# Tuning a minibinder against ureidoglycolate hydrolase

The starting design is an 80-residue minibinder that lays a helix across a sheet of Nitratireductor ureidoglycolate hydrolase and pairs a strand with the sheet's edge. None of these binders has been made or assayed; all structures and binding effects are predictions.

Target sequence: MDAIATGLEAVPLTPEAFEPFGIAFPLDCPGSSAPLVSYERAHPGLDLPRLTTTRLEPSSLPVRIGRMEYHPYSSQTFIPLSCSRYLIAVAPRAVDGAPDLRQVRCFHGTARCGVHYAAGVWHASMVALEEPARFAVQMWRGEAVENDVFLDLAEAITCNGLRGEPGDPT

Starting design: SEDEESFQFLLNAGKYVLSEVEEYLREKLAAAEDDGSDSAKVTLILEDEDSNIVEEREVEMDKKGNLTSKGKRYKKPKKQ

Predicted starting complex, target first:
Amino acid sequence: MDAIATGLEAVPLTPEAFEPFGIAFPLDCPGSSAPLVSYERAHPGLDLPRLTTTRLEPSSLPVRIGRMEYHPYSSQTFIPLSCSRYLIAVAPRAVDGAPDLRQVRCFHGTARCGVHYAAGVWHASMVALEEPARFAVQMWRGEAVENDVFLDLAEAITCNGLRGEPGDPT
Amino acid sequence: SEDEESFQFLLNAGKYVLSEVEEYLREKLAAAEDDGSDSAKVTLILEDEDSNIVEEREVEMDKKGNLTSKGKRYKKPKKQ
Repeated sequence: MDAIATGLEAVPLTPEAFEPFGIAFPLDCPGSSAPLVSYERAHPGLDLPRLTTTRLEPSSLPVRIGRMEYHPYSSQTFIPLSCSRYLIAVAPRAVDGAPDLRQVRCFHGTARCGVHYAAGVWHASMVALEEPARFAVQMWRGEAVENDVFLDLAEAITCNGLRGEPGDPT
Repeated sequence: SEDEESFQFLLNAGKYVLSEVEEYLREKLAAAEDDGSDSAKVTLILEDEDSNIVEEREVEMDKKGNLTSKGKRYKKPKKQ
């Protein structure tokens, strides 16, 4: 068993709780047109704004996290297109640049809340829960820019359950 | 045939895509300082879940902030 009394629980995705890692933002506020003001593009070669759709088949709890990634030169935005509930995991950067696995945070959200990761933030792949989900993913690319860094974890981290009501940055 | 997913995708994602593109173009115009550049442009790439390009859209902003765009759509390959 990899649950040595250290399994994680996902808490509601809220702007306040997510602030160290980026922006959690509302998607059902029609009067709001505020841009994602923390948009980041730290390399002049990132000149191709790219919008990709992705489809996620649902997973069941507990969710295993065996790989993390970050994008050194750009932020990355996930916009739910259809979704019941999703799970994300993030970690602060340790002094040596690796994810600080003792401080991994898990959050759960709904289609009413998008996710904007700041550049350099370690994160796991988004996980759909309950039902299949679709997201639009916005990230800048450049043909000669290496902007994806991956780490396979020596020991997977497990998110065992959800706490609280779904996050809603209304 | 078009469906609800395609329409909802355009409504939900387009606002945020345009805002990031506008910010980029403003930054390019501002970084040009007083060099006399009249506009900035960028090509937005729209991809499906298999990384096939389904649309390329050139967006241009003049120094007054007016936007124009033109696009080229590609037929999506059938996913099997």

On the binder's helix, Tyr16 nestles among the target's Phe25, Leu27, Leu36 and Ile79, while Glu20 and Tyr24 reach target Trp140. On the binder's strand, Ile45 and Glu47 form backbone hydrogen bonds with the target's Pro49, Leu51 and Thr53. Each candidate is built on, and compared with, the best design so far, called the baseline.

## The strand edge and the middle of the helix

The first candidate puts phenylalanine in place of Leu46, a strand residue resting on target Leu51. Predicted affinity following this change turns out about the same. The ring meets the same leucine, so its extra bulk seems to add little, and Leu46 stays.

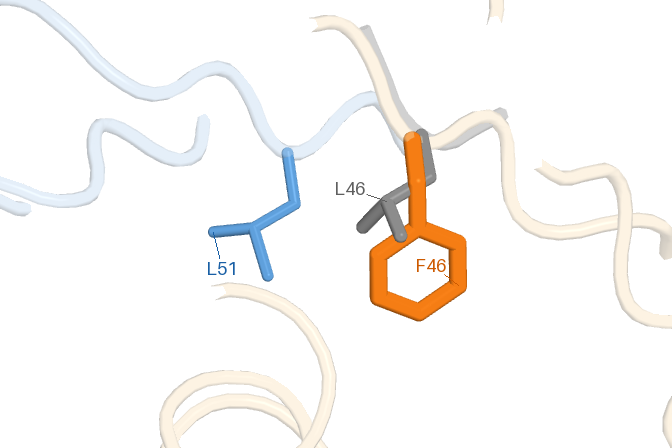
Phenylalanine in place of Leu46 beside target Leu51, with the old side chain gray, the new one orange and the target blue. Dashes in these pictures mark polar contacts in a single prediction; the discussion ignores those that don't recur across predictions.

Next come glutamate in place of Phe9, which touches target Thr53 and Leu81, and asparagine in place of Glu20, which lies against target Tyr39 and hydrogen-bonds to target Thr77, Gln138 and Trp140. For this variant, computed affinity holds steady. Glu9 gains a salt bridge to target Arg134, while Asn20 lacks the old hydrogen bonds. Gain and loss may cancel, and neither change is kept.

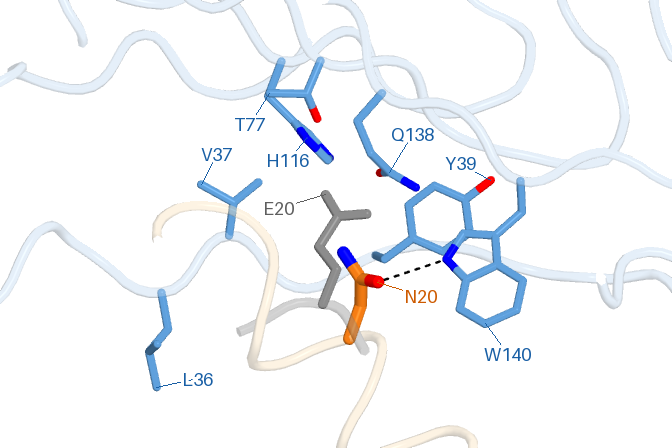
Asparagine in place of Glu20, near target Tyr39, Thr77, Gln138 and Trp140.

Histidine in place of Glu20 alters the same hydrogen-bonding site, together with methionine in place of Tyr24, which leans on target Arg41 and Trp140. Following these changes, the binder is predicted to bind more weakly, and the baseline stands. No reliable pose emerges, so contacts cannot explain the loss.

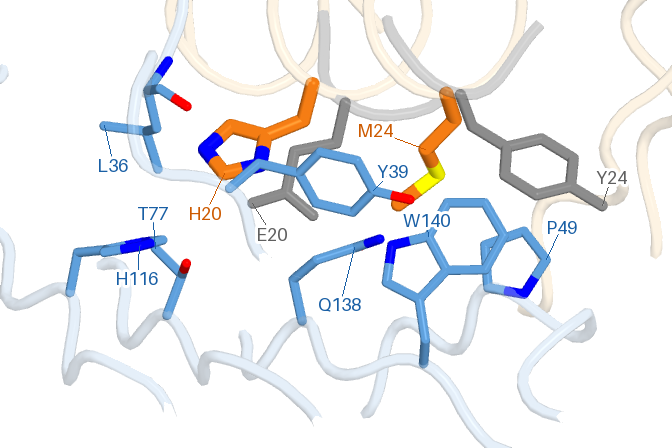
Histidine in place of Glu20 and methionine in place of Tyr24, overlaid on the baseline pose near target Tyr39, Pro49 and Trp140.

Glycine in place of Glu47 removes a side chain that forms a salt bridge with target Arg50 and a hydrogen bond with target Thr52. With this change, modelled binding holds steady. The backbone bonds to target Leu51 and Thr53 survive, suggesting that strand pairing matters more here than the side chain. The baseline keeps Glu47.

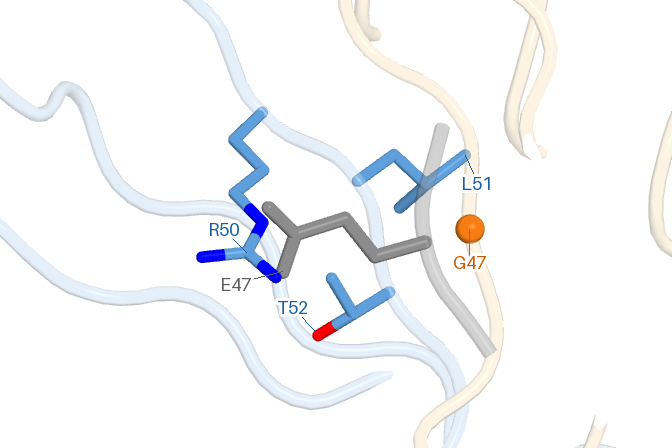
Glycine in place of Glu47, opposite target Arg50, Leu51 and Thr52.

Phenylalanine in place of Tyr16, which hydrogen-bonds to the backbone of target Pro26 from its hydrophobic patch, comes with tyrosine in place of Glu20, by target Gln138. Predicted affinity turns out lower, and both are dropped. The pose is too uncertain to tell whether the missing hydroxyl or the added bulk is responsible.

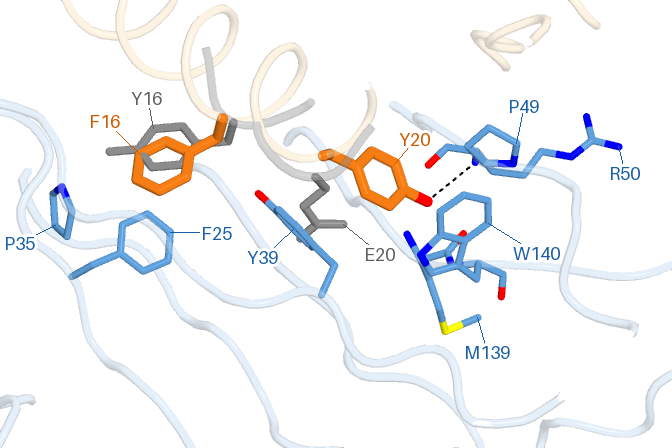
Phenylalanine in place of Tyr16 and tyrosine in place of Glu20, with target Phe25, Pro35, Tyr39 and Trp140.

Glutamate in place of Phe9, beside target Leu81, now accompanies serine in place of the hydrogen-bonding Glu20. For this candidate, predicted affinity improves, and both changes enter the baseline. Glu9 again pairs with target Arg134, Ser20 touches target Tyr39, and Tyr24 reaches target Asp47. Only position 20 separates this candidate from the asparagine version, so the smaller serine probably fits that site better.

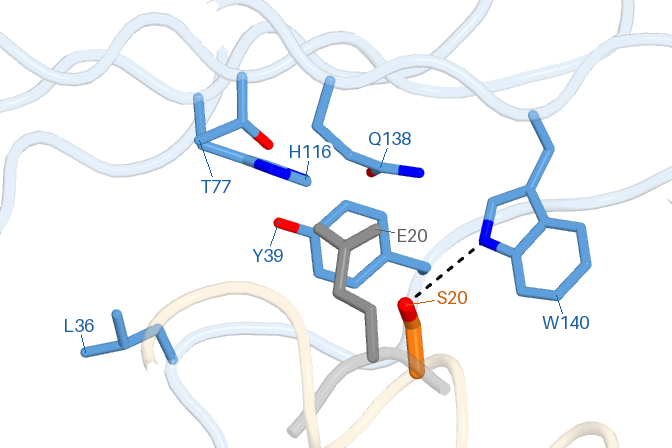
Serine in place of Glu20, among target Tyr39, Thr77, Gln138 and Trp140.

## The helix and its neighboring target loops

Methionine in place of Glu23 replaces a residue that only grazes target Ser38 and Tyr39. Following this change, the binder is expected to bind about as strongly as before. Methionine merely brushes the same tyrosine, probably burying too little surface to matter, and is not adopted.

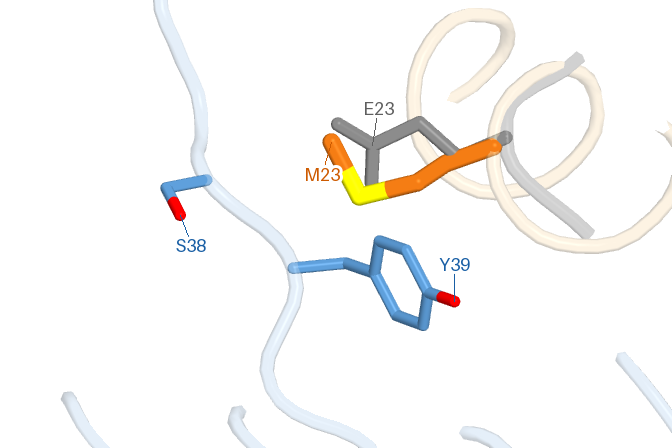
Methionine in place of Glu23, beside target Ser38 and Tyr39.

Another candidate has arginine in place of Ala13, which sits against target Ile79, and methionine in place of Lys15, which skims target Pro30. With these changes, predicted binding weakens, so neither is kept. There is no dependable pose, though a long, charged arginine may be hard to accommodate where alanine meets a hydrophobic surface.

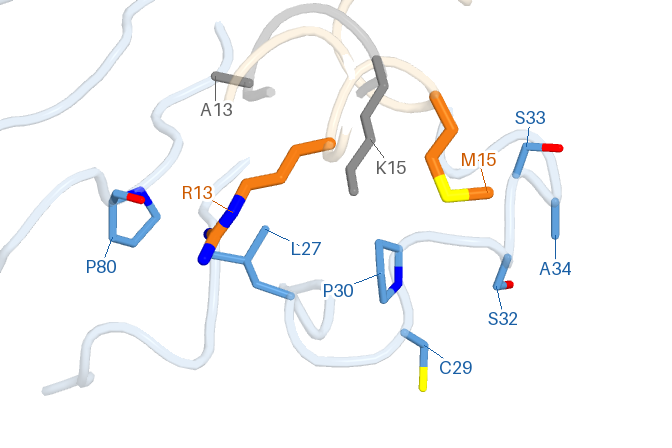
Arginine in place of Ala13 and methionine in place of Lys15, overlaid on the baseline pose near target Leu27, Pro30 and Pro80.

Methionine in place of Leu10, which contacts target Leu51, is paired with isoleucine in place of Lys15, near target Pro30. Computed affinity following the pair turns out lower, leaving the baseline as it is. Met10 shifts to target Thr53, and Ile15 finds no lasting partner. Losing the leucine-to-leucine contact may be costly, but the two changes cannot be separated.

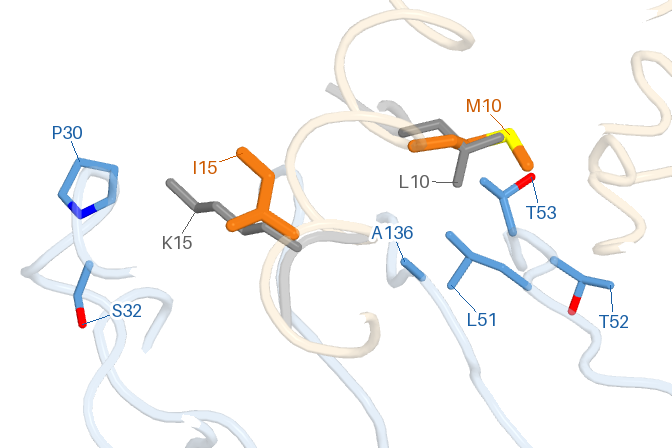
Methionine in place of Leu10 and isoleucine in place of Lys15, with target Pro30, Leu51 and Thr53.

## Where helix and strand cover the sheet

On the strand, methionine goes in place of Leu44, which lies against target Pro49 and Arg50. For this variant, modelled affinity improves, and Met44 joins the baseline. It touches only the proline, but Tyr16 and Val17 now reach target Tyr39, and Ser20 meets target Trp140. The local contacts do not explain the gain, which may reflect a subtle reseating of the helix.

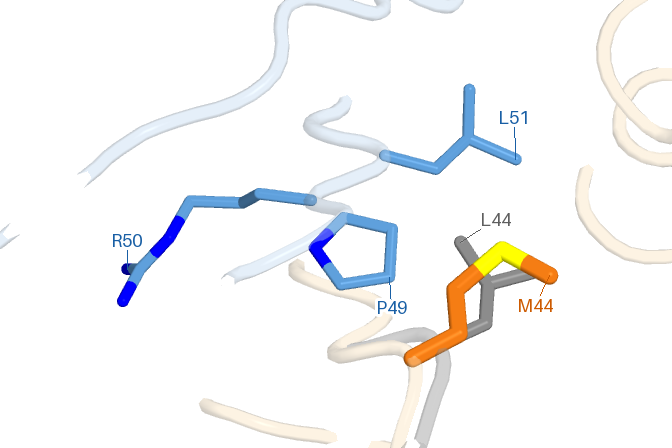
Methionine in place of Leu44, alongside target Pro49, Arg50 and Leu51.

Isoleucine in place of Val17, which touches target Tyr39 and Gln138, comes with alanine in place of Leu46, which covers target Leu51. Following these changes, the binder is predicted to bind far more weakly, and both are discarded. Ile17 adds contacts with target Leu51 and Ile79, but Ala46 scarcely reaches that leucine, and Glu47 loses its backbone bond to target Thr53. A cavity beside the strand, crowding under the helix, or both could be responsible.

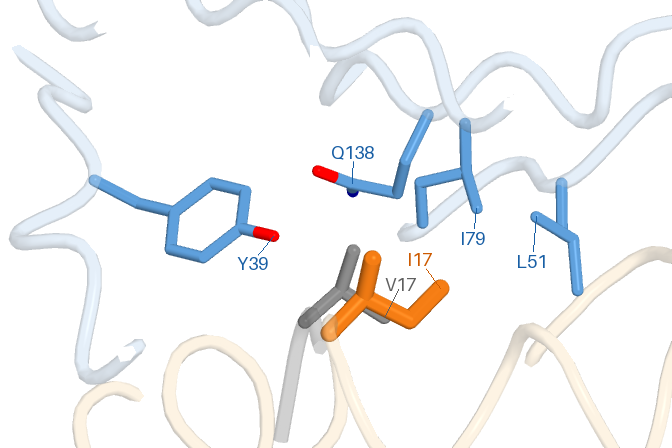
Isoleucine in place of Val17, among target Tyr39, Leu51, Ile79 and Gln138.

The next candidate carries phenylalanine in place of Leu10, on target Leu51, and tryptophan in place of Tyr24, against target Arg41, Asp47 and Trp140. With these changes, computed binding weakens sharply, and the baseline stays. Phe10 keeps its partner, but Trp24 loses target Asp47, and the helix's recently gained contacts with target Tyr39 and Trp140 disappear. The larger rings may prop the helix away from the sheet.

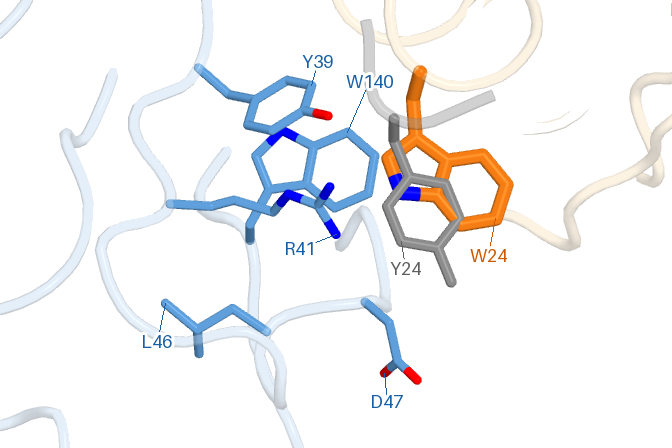
Tryptophan in place of Tyr24, near target Arg41, Asp47 and Trp140.

Threonine in place of Glu9, the salt-bridge partner of target Arg134, is combined with tyrosine in place of Ala13, over target Ile79. Predicted affinity turns out much lower, and neither is retained. Thr9 touches target Leu81 without the salt bridge, Tyr13 meets target Thr77 and Ile79, and Tyr16 loses target Leu27 and Tyr39. As with arginine, bulk at position 13 is a plausible cause, though the lost charge may contribute.

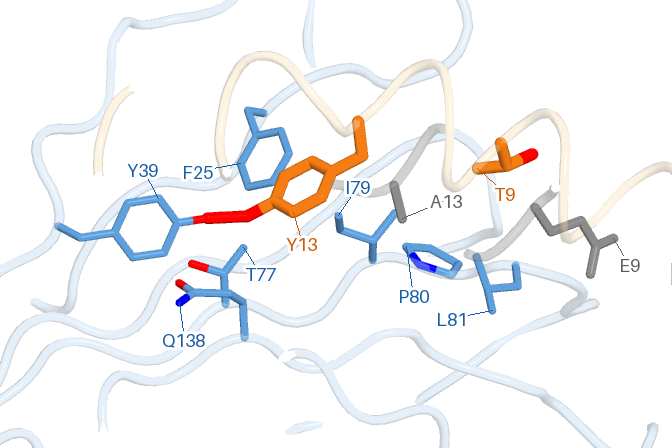
Tyrosine in place of Ala13 and threonine in place of Glu9, with target Thr77, Ile79 and Leu81.

## Around target Trp140 and the rim

Isoleucine goes in place of Val21, which just brushes target Pro49 and Trp140, and glutamine in place of Glu23, which now has no steady partner. For this candidate, predicted affinity improves, and both changes are carried forward. Ile21 settles against that proline and tryptophan, while Gln23 hydrogen-bonds to the backbone of target Tyr39. Either could help: isoleucine fills slightly more space, and an amide can donate a hydrogen bond that a carboxylate cannot.

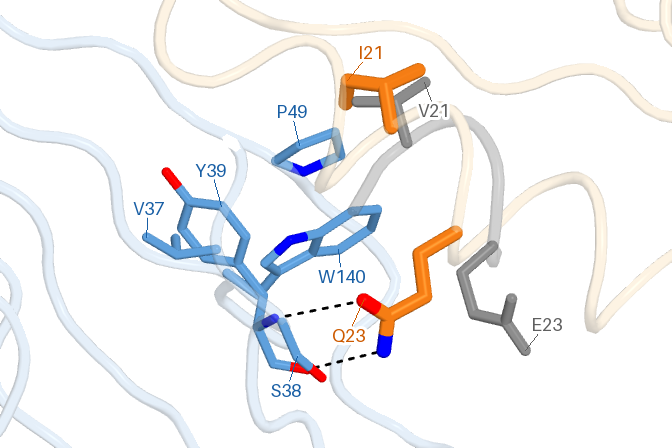
Isoleucine in place of Val21 and glutamine in place of Glu23, near target Tyr39, Pro49 and Trp140.

Leucine in place of Ser19, which hydrogen-bonds to the backbone of target Val37, accompanies glutamate in place of Met44, on target Pro49. Following these changes, the binder is expected to bind more strongly, and it becomes the baseline. Leu19 spreads over target Leu36, Val37 and Ser38, Glu44 keeps the proline contact, and Ser20 gains a hydrogen bond to target Gln138. Covering this partly hydrophobic loop may outweigh the lost serine bond, although neither change is tested alone.

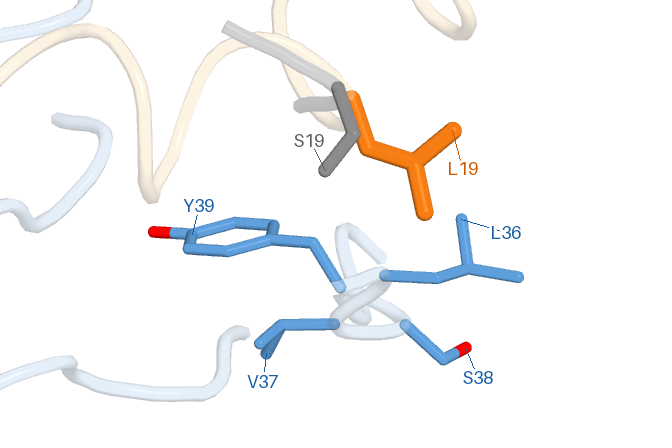
Leucine in place of Ser19, beside target Leu36, Val37, Ser38 and Tyr39.

Isoleucine in place of Val42, which touches target Pro49 and Trp140, comes with asparagine in place of Glu49, a loop residue that meets target Thr53 and Arg55 and forms a salt bridge with target Arg134. With this pair, modelled binding weakens greatly, and both are set aside. Ile42 keeps the same partners, but Asn49 touches only target Thr54, and Glu47 loses its hydrogen bond to target Thr52. The missing salt bridge may loosen this end of the strand, though crowding by Ile42 cannot be excluded.

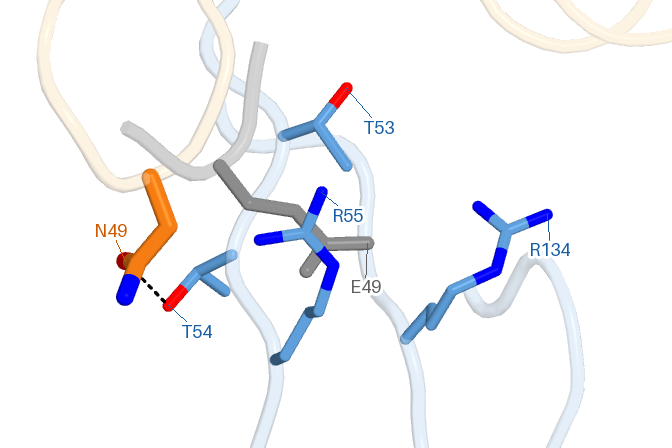
Asparagine in place of Glu49, with target Thr53, Thr54, Arg55 and Arg134.

## The whole interface

The best design overall differs from the start by Glu9, Leu19, Ser20, Ile21, Gln23 and Glu44. It has a confidently modelled interface and is predicted to bind far more strongly than the start.

Final design: SEDEESFQELLNAGKYVLLSIEQYLREKLAAAEDDGSDSAKVTEILEDEDSNIVEEREVEMDKKGNLTSKGKRYKKPKKQ

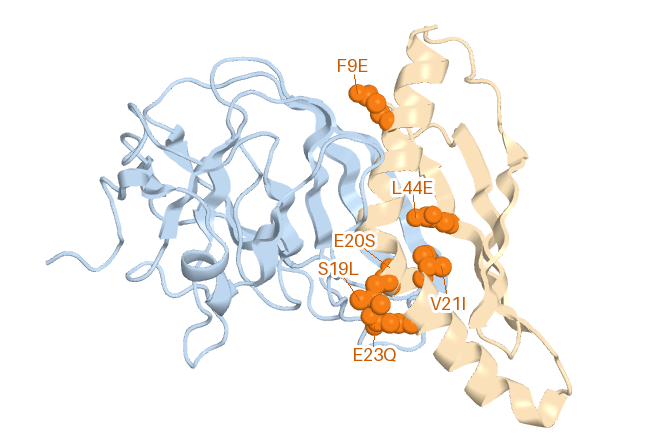
The final complex, with the target pale blue, the binder pale orange and side chains that differ from the start as orange spheres.

The predictions favor a binder whose strand pairs with the target's sheet through the backbone at positions 45 and 47, with substantial hydrophobic side chains, Leu10 and Leu46, covering target Leu51. On the helix, they favor Tyr16 in its hydrophobic patch, compact residues at 13, 17 and 20, and Ile21 and Tyr24 against target Trp140. At the rim, the preferred design has leucine at 19, an amide at 23, and acidic residues at 9 and 49 facing target Arg134.

The predictions disfavor combinations that add bulk at 10, 13, 17, 20 or 24, shrink Leu46, or remove the charge at 9 or 49. Those changes all come in pairs, so each is a caution rather than a firm rule.